Engineer: The target is a bacterial peptidase M28 domain-containing protein.

Target sequence: MVKMPGKSHRGPLPPLTPEEKRLSERLREHVLVLAGQIGERNLVNYHGLQDAAQYVGDRLRESGLKVNEQSVLIEGRTVVNLEGVLEGKAAPDEIVIIGAHYDSAPGTPGANDNATGVAALLELARAFAKAQPERTLRFVAFTNEEPPHFQGDTMGSMIYARRCRERGEKIVAMLSLETMGCYSDQRGSQHYPAPLDRFYPDTGNFIAFVGNVQSRELVRRAIGTFRKSTRFPSEGVAAPETLTGIGWSDQWSFWQVGYPGIMITDTAPFRYPHYHQPSDTPEKVDYDKLSRVVTGLDHVVTELVRK

Starting minibinder: MKKYTEKQKKALERVMYYFLERSKNLEELNRKADSFAEKSEKFIGKEYADLFREVQKEILKELQ

Backbone model:
């Protein structure tokens, strides 16, 4: 459950590379558009949701990916899941999904939750657009993750995952990018649902790899690859989905239809004071540390798309 | 309560009016509102859900 391969990075972070500095600025630009210019984006603030969908779709197309839309009518309003596809070279029928929800909780601009996840998604899509993966790689932006849709039939990722199952698709890994911008070196900055507090640091300076019990090997493979390639603190858990927080993103939808999935998160509900608050604004995000994490996730995705 | 702005209260009023517009009767409205409040408490927090319950009460009073 809590024992993971490799060791978390300890000590000072290395200097940012020129590539990480440029990545940090591009990540910031995405978050400023989604959470600054657009702001609240959900089924009730529908123009914001439509503008965000347009922005994300345009960025995926500009990367050179084939973009598909899954449109659904929910209570009289059309919402869309957006899918950028990079077909696999050797095993195209084996699919790796990288996903992030682009809606925000009512009354929030949703910078960390979840413009940071969308920004990471878009930059990974950009980085992989000219790659030749062995497995098919999909970059999926999900609508309607937040209440009242959360863990229900109108959740965007639930609609998407059910379609994958109905089509008999072989999803070998799903990564949900969820709140990735909050880090602190202060003791006492990190909290946990019991009993996890006994096994993990009280300093919220790490990125977490979170799965259900059935996704344990995916958690271990992802964090193991991250630790080998990345000098950034990391922790991992594979726990029952009923444990508080474990199923609190779009990977939960994939579990419901029998697919392995993990959440990659700063653990915002247990770390981020602005979680689901009107103050979840772009200046709260640590873009430099987000760029380090995204750089490490490039290696994780590279590993997962190998046969 | 003091953690939430007037902006947040107005946003939750929009949620309640959205449910009102899409409900055939008071039973359906309350079911949608209660579901939102319960999920909000579980996945966001008690203070957010309490603010919504305040909004719910105010709007239901206006419908009488």
């Amino acid at each position: 459950m809590v024992k993971m391969p490799g060791k978390s990075h300890r000590g000072p972070l290395p200097p940012l590379t020129p590539e990480e500095k440029r990545l940090s600025e591009r990540l910031r630009e995405h978050v400023l558009v989604l959470a600054g210019q657009i702001g609240e984006r959900n089924l009730v603030n529908y123009h914001g949701l439509q503008d965000a969908a347009q922005y994300v779709g345009d960025r995926l197309r500009e990367s050179g990916l084939k973009v598909n839309e899954q449109s659904v009518l929910i209570e009289g309003r059309t919402v869309v899941n957006l899918e950028g596809v990079l077909e696999g070279k050797a095993a195209p029928d084996e699919i790796v999904i990288i996903g992030a929800h682009y809606d925000s909780a009512p009354g929030t601009p949703g910078a960390n939750d979840n413009a940071t996840g969308v920004a990471a998604l878009l930059e990974l899509a950009r980085a992989f657009a000219k790659a030749q993966p062995e497995r098919t790689l999909r970059f999926v932006a999900f609508t309607n993750e937040e209440p009242p849709h959360f863990q229900g039939d109108t959740m965007g990722s639930m609609i998407y995952a059910r379609r994958c199952r109905e089509r008999g698709e072989k999803i070998v890994a799903m990564l949900s990018l969820e709140t990735m911008g909050c880090y602190s070196d202060q003791r006492g900055s990190q909290h946990y649902p019991a009993p996890l507090d006994r096994f993990y640091p009280d300093t919220g300076n790490f990125i977490a790899f979170v799965g259900n019990v059935q996704s344990r090997e995916l958690v271990r493979r992802a964090i193991g690859t991250f630790r080998k390639s990345t000098r950034f603190p990391s922790e991992g858990v594979a726990a029952p989905e009923t444990l508080t927080g474990i199923g609190w993103s779009d990977q939960w939808s994939f579990w419901q239809v029998g697919y392995p999935g993990i959440m990659i998160t700063d653990t915002a509900p247990f770390r981020y004071p602005h979680y689901h608050q009107p103050s979840d604004t772009p200046e709260k995000v640590d873009y430099d540390k987000l760029s380090r994490v995204v750089t490490g996730l490039d290696h994780v995705v590279t590993e997962l798309v190998r046969k | 309560m003091k953690k939430y702005t007037e902006k947040q209260k107005k946003a939750l009023e929009r949620v309640m009016y959205y449910f009102l517009e899409r409900s055939k009767n008071l039973e359906e409205l309350n079911r949608k509102a209660d579901s939102f409040a319960e999920k909000s408490e579980k996945f966001i927090g008690k203070e957010y859900a309490d603010l919504f319950r305040e909004v719910q009460k105010e709007i239901l009073k206006e419908l009488q």

Analyst: All structures and effects on binding here are computed estimates, with no experimental test behind them.

Engineer: What happens with K32Y in the binder's second helix?

Analyst: The design comes out far behind the starting sequence in the prediction. Binder K32 forms a salt bridge with target E75, and with tyrosine there the model finds no reliable placement for the binder. Tyrosine is bulky and uncharged, so losing the charge pair is a plausible cause. The starting sequence remains the current lead.

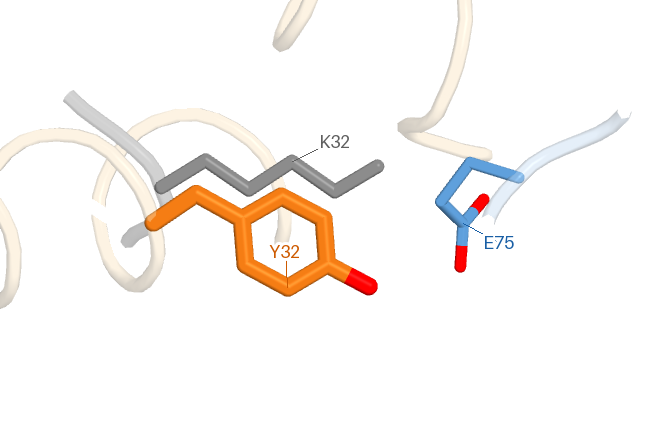
K32Y beside target E75, with the old side chain in gray, the new one in orange and target residues in blue. In every panel, a dashed line is a polar contact in that particular model; the discussion ignores those that don't recur across predictions.

Engineer: What about Q8M and K10E, both in the first helix?

Analyst: The modelled interface improves greatly. Binder M8 gives up the glutamine's hydrogen bond to the backbone of target P106 but still rests against G107 and P278, a surface that may suit a flexible, nonpolar side chain. Position 10 has no lasting contact as either residue. Elsewhere, binder Y18 gains a hydrogen bond to target E75, and binder K39 now lies against target P148. The two changes arrive together, so neither gets sole credit. Both carry forward in the current lead.

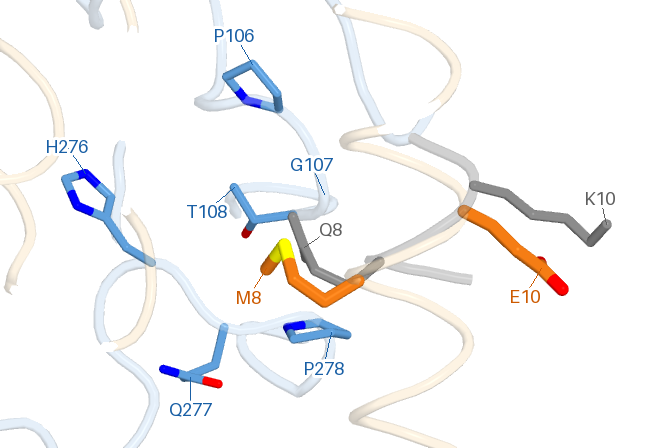
Q8M and K10E, shown with target P106, G107 and P278 among the nearby residues.

Engineer: How do R22M, K39Q and F43M fare together?

Analyst: They fall far behind the current lead in the prediction. Binder M22 touches target E75 but cannot hydrogen-bond to its backbone as arginine does. Binder Q39 keeps the lysine's bond to the backbone of target F150 and loses the one to P148. Binder F43 sits against target F150, Q151 and W248, whereas methionine reaches only P147 and F150.

Binder F19 picks up contact with target P148, but binder Y18 and Y48 lose their hydrogen bonds and I44 leaves target P147. Losing both a polar anchor and a broad aromatic face could explain the drop, though their shares can't be separated.

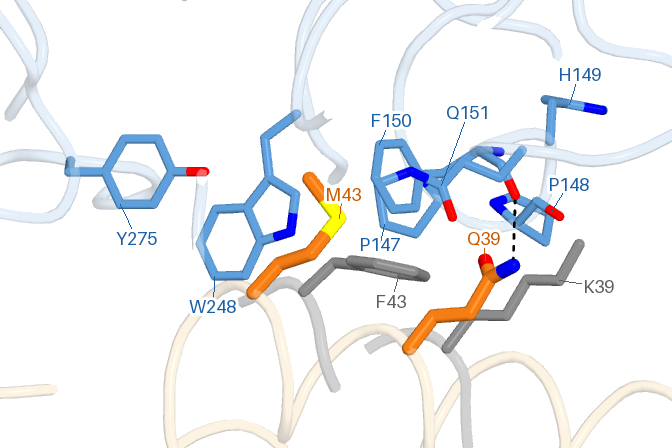
F43M and K39Q with target P147, P148, F150, Q151 and W248.

Engineer: And R22K by itself?

Analyst: The prediction is essentially level. Like arginine, lysine at this first-helix position hydrogen-bonds to the backbone of target E75 and puts a positive charge near the similarly charged target R77. K22 and binder Y18 both add close contact with E75, without a clear benefit. Either long, basic side chain seems able to do the job, and the current lead keeps R22.

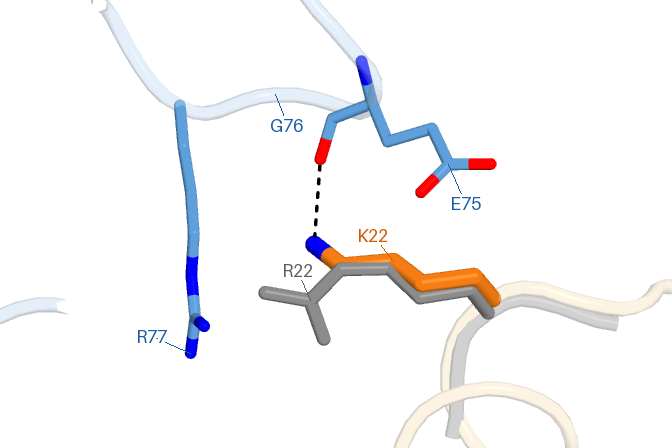
R22K next to target E75, G76 and R77.

Engineer: What does Y48F do in the third helix?

Analyst: The modelled interface deteriorates. The hydroxyl of binder Y48 hydrogen-bonds to the backbone of target P106. Phenylalanine lacks that group and makes no consistent contact with the target, and binder Y18 also loses touch with target R77. The hydroxyl appears to be what ties this ring to the target loop, so Y48 stays.

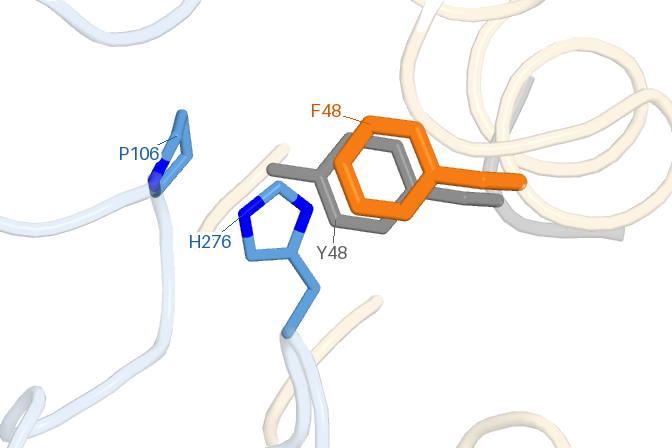
Y48F near target P106 and H276.

Engineer: Suppose the second helix takes F36Y and K39L.

Analyst: That design comes out behind in the prediction. Binder F36 lies against three target prolines, P106, P147 and P148, whose rings make good partners for an aromatic face. Tyrosine keeps only the latter two. Binder L39 still touches P148, but its side chain cannot form the lysine's hydrogen bonds to the backbone of P148 and F150. Binder K32 also loses its salt bridge, and Y18 its contact with target R77. Either change could be responsible, and neither is kept.

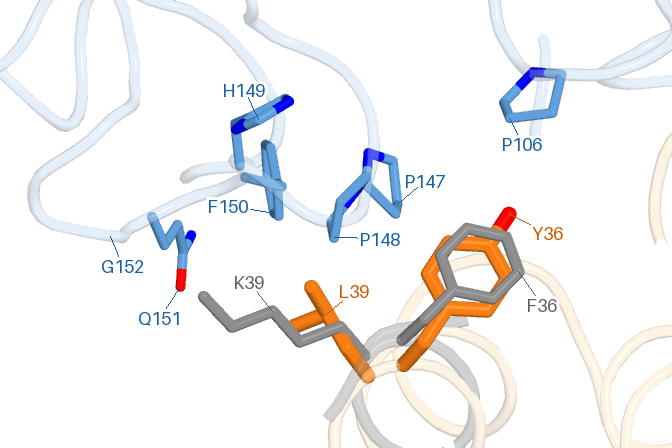
K39L and F36Y with target P106, P147, P148 and F150.

Engineer: What about K32R with F36E?

Analyst: The modelled interface deteriorates sharply. There is no dependable bound arrangement, so the new contacts can't be read. Arginine could in principle preserve the charge pair with target E75, while glutamate replaces the ring against the target's prolines with a charge that is costly to bury. That makes F36E my suspect on chemical grounds, but K32R isn't cleared.

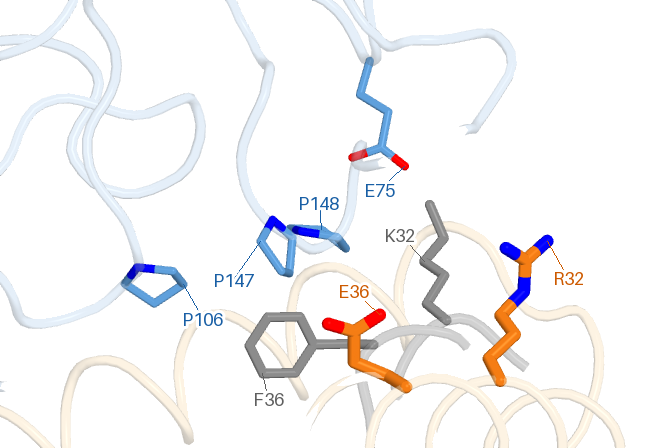
F36E and K32R with target E75, P106, P147 and P148.

Engineer: How does Y18W with K39M compare?

Analyst: It trails the current lead in the prediction. In the first helix, binder W18 does what tyrosine does, lying against target L43, V44 and R77 and hydrogen-bonding to E75. Binder M39 touches target P147 and P148 but gives up both of the lysine's backbone hydrogen bonds. Although binder R22 gains contact with E75, the salt bridge from binder K32 disappears. The lost polar contacts are a reasonable explanation, but a cost from the larger ring is possible too.

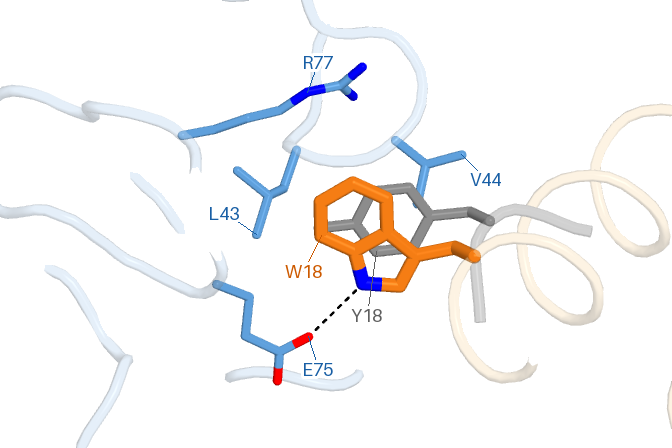
Y18W among target L43, V44, E75 and R77.

Engineer: And Y18F alone?

Analyst: This one comes out ahead in the prediction. Binder F18 loses the hydrogen bond to target E75 and instead nestles against that residue, while keeping L43, V44 and R77. Binder R22 also settles against E75. I infer that this partly nonpolar patch values a snug ring more than a hydrogen bond, so removing a hydroxyl has the opposite effect to that at position 48. F18 joins M8 and E10 in the current lead.

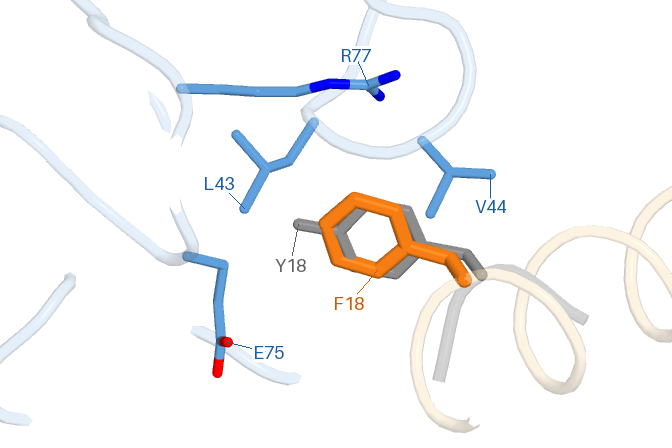
Y18F with target L43, V44, E75 and R77.

Engineer: What comes of K32H and I44Y in the second helix?

Analyst: The pair lands far behind in the prediction. Binder I44 rests on target P147 and H276. Tyrosine keeps both, adds A105 and hydrogen-bonds to E146. Binder H32, however, is shorter than lysine and mostly neutral, and only grazes target E75. Losing that salt bridge would fit the K32Y result, though the bulkier Y44 may carry its own cost despite the extra contacts. Both changes are dropped.

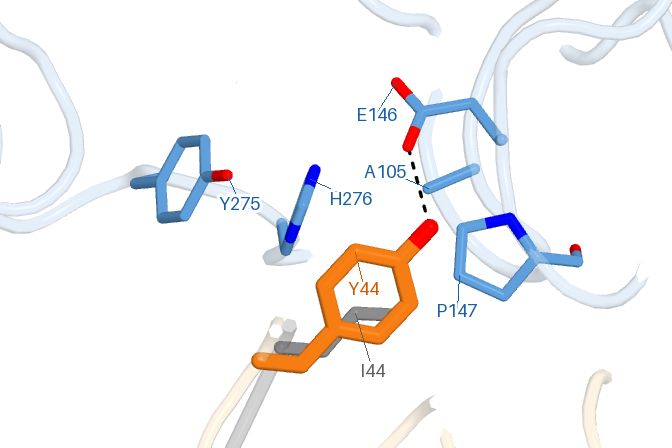
I44Y with target A105, E146, P147 and H276.

Engineer: What happens with R22L?

Analyst: The modelled interface deteriorates by a wide margin. Leucine still touches target E75 and removes the positive charge near target R77, but it loses the hydrogen bond to E75's backbone. Binder F18 also slips off E75, and binder Y4 loses its hydrogen bond to target Q277. Since lysine is tolerated and methionine appears in another design that falls behind, a long, basic hydrogen-bond donor probably matters more here than relief from charge repulsion.

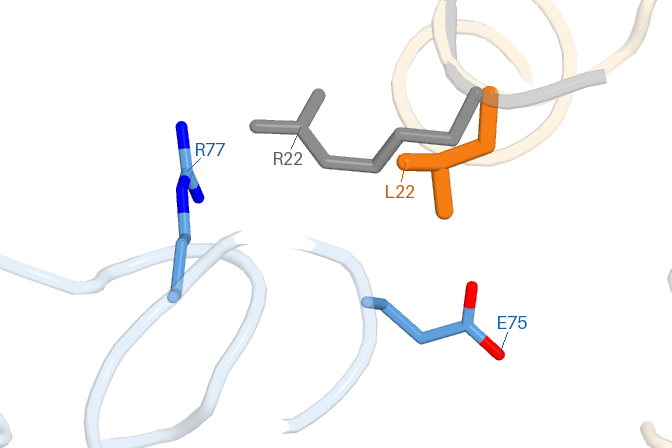
R22L beside target E75 and R77.

Engineer: How about E10G, F18Y and K39R together?

Analyst: The prediction puts them well behind the current lead, a large drop. Binder position 10 still has no stable contact, though glycine may weaken the helix. Binder Y18 regains its hydrogen bond to target E75, but it and binder R22 lose their snug fit there, reversing a favorable change. Binder R39 touches target P148 and bonds to the backbone of F150, but no longer to that of P148. Binder Y4 also leaves target P278. All three changes may contribute, and none carries forward.

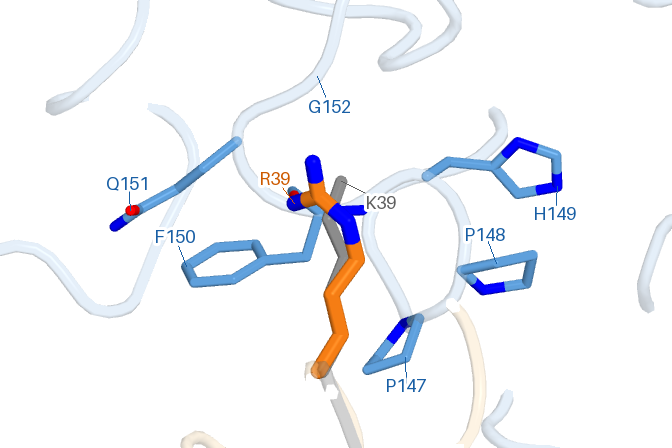
K39R with target P147, P148, F150 and Q151.

Engineer: What about K7E in the first helix, with L26I and S35L in the second?

Analyst: The modelled interface improves. Binder positions 7 and 26 make no regular contact with the target before or after, and L35 only brushes target P148, where serine has no stable contact. Binder K39 even loses its hydrogen bond to the backbone of P148. The contacts don't explain the gain, and no single change can be credited. All three enter the current lead.

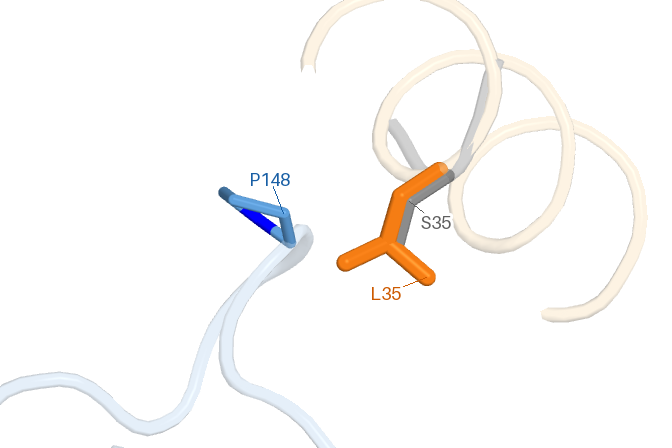
S35L near target P148.

Engineer: And F19Y in the first helix?

Analyst: The prediction is about unchanged. Binder F19 has no persistent contact with the target, and tyrosine only skims P148. The hydroxyl apparently adds little at this edge of the interface, so F19 stays.

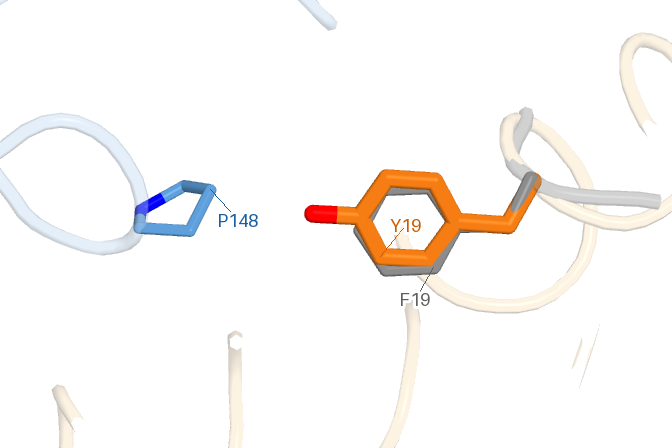
F19Y near target P148.

Engineer: Which design is best overall?

Analyst: The one carrying K7E, Q8M, K10E, Y18F, L26I and S35L. It comes out far ahead of the start in the prediction, and its interface is modelled with confidence.

Final sequence: MKKYTEEMKEALERVMYFFLERSKNIEELNRKADLFAEKSEKFIGKEYADLFREVQKEILKELQ

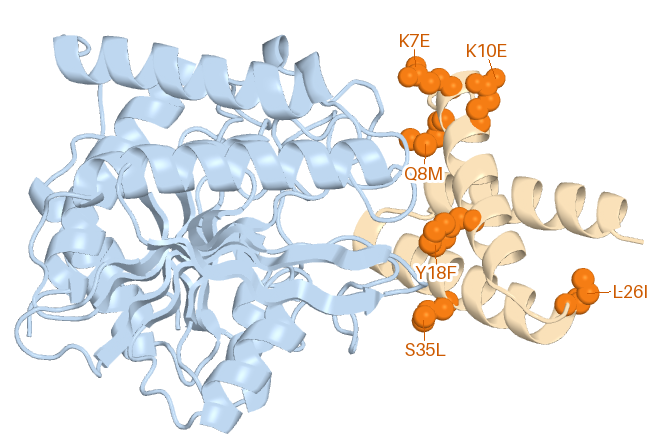
The whole final complex, with the target in pale blue, the binder in pale orange and side chains that differ from the start as orange spheres.

Engineer: So what does this target want from a binder?

Analyst: The predictions favor nonpolar side chains against its loops, held by a few well-placed polar contacts. Around target E75, they favor binder K32 for the salt bridge, arginine or lysine at 22 for the backbone hydrogen bond, and phenylalanine at 18, which also covers target L43, V44 and R77. Binder Y48 needs its hydroxyl for the backbone of target P106.

Other preferences rest on combined changes and are less certain: binder M8 against target G107 and P278, F36 on the prolines, K39 bonding to the backbone of F150, F43 against F150, Q151 and W248, and I44 against P147 and H276. Binder R14 pairs with target E40 and binder V15 rests on target P106, but neither is varied.

The predictions argue against nonpolar replacements at binder position 22, losing the charge at 32 or the hydroxyl at 48, and, more tentatively, a charge at 36 or a nonpolar residue at 39.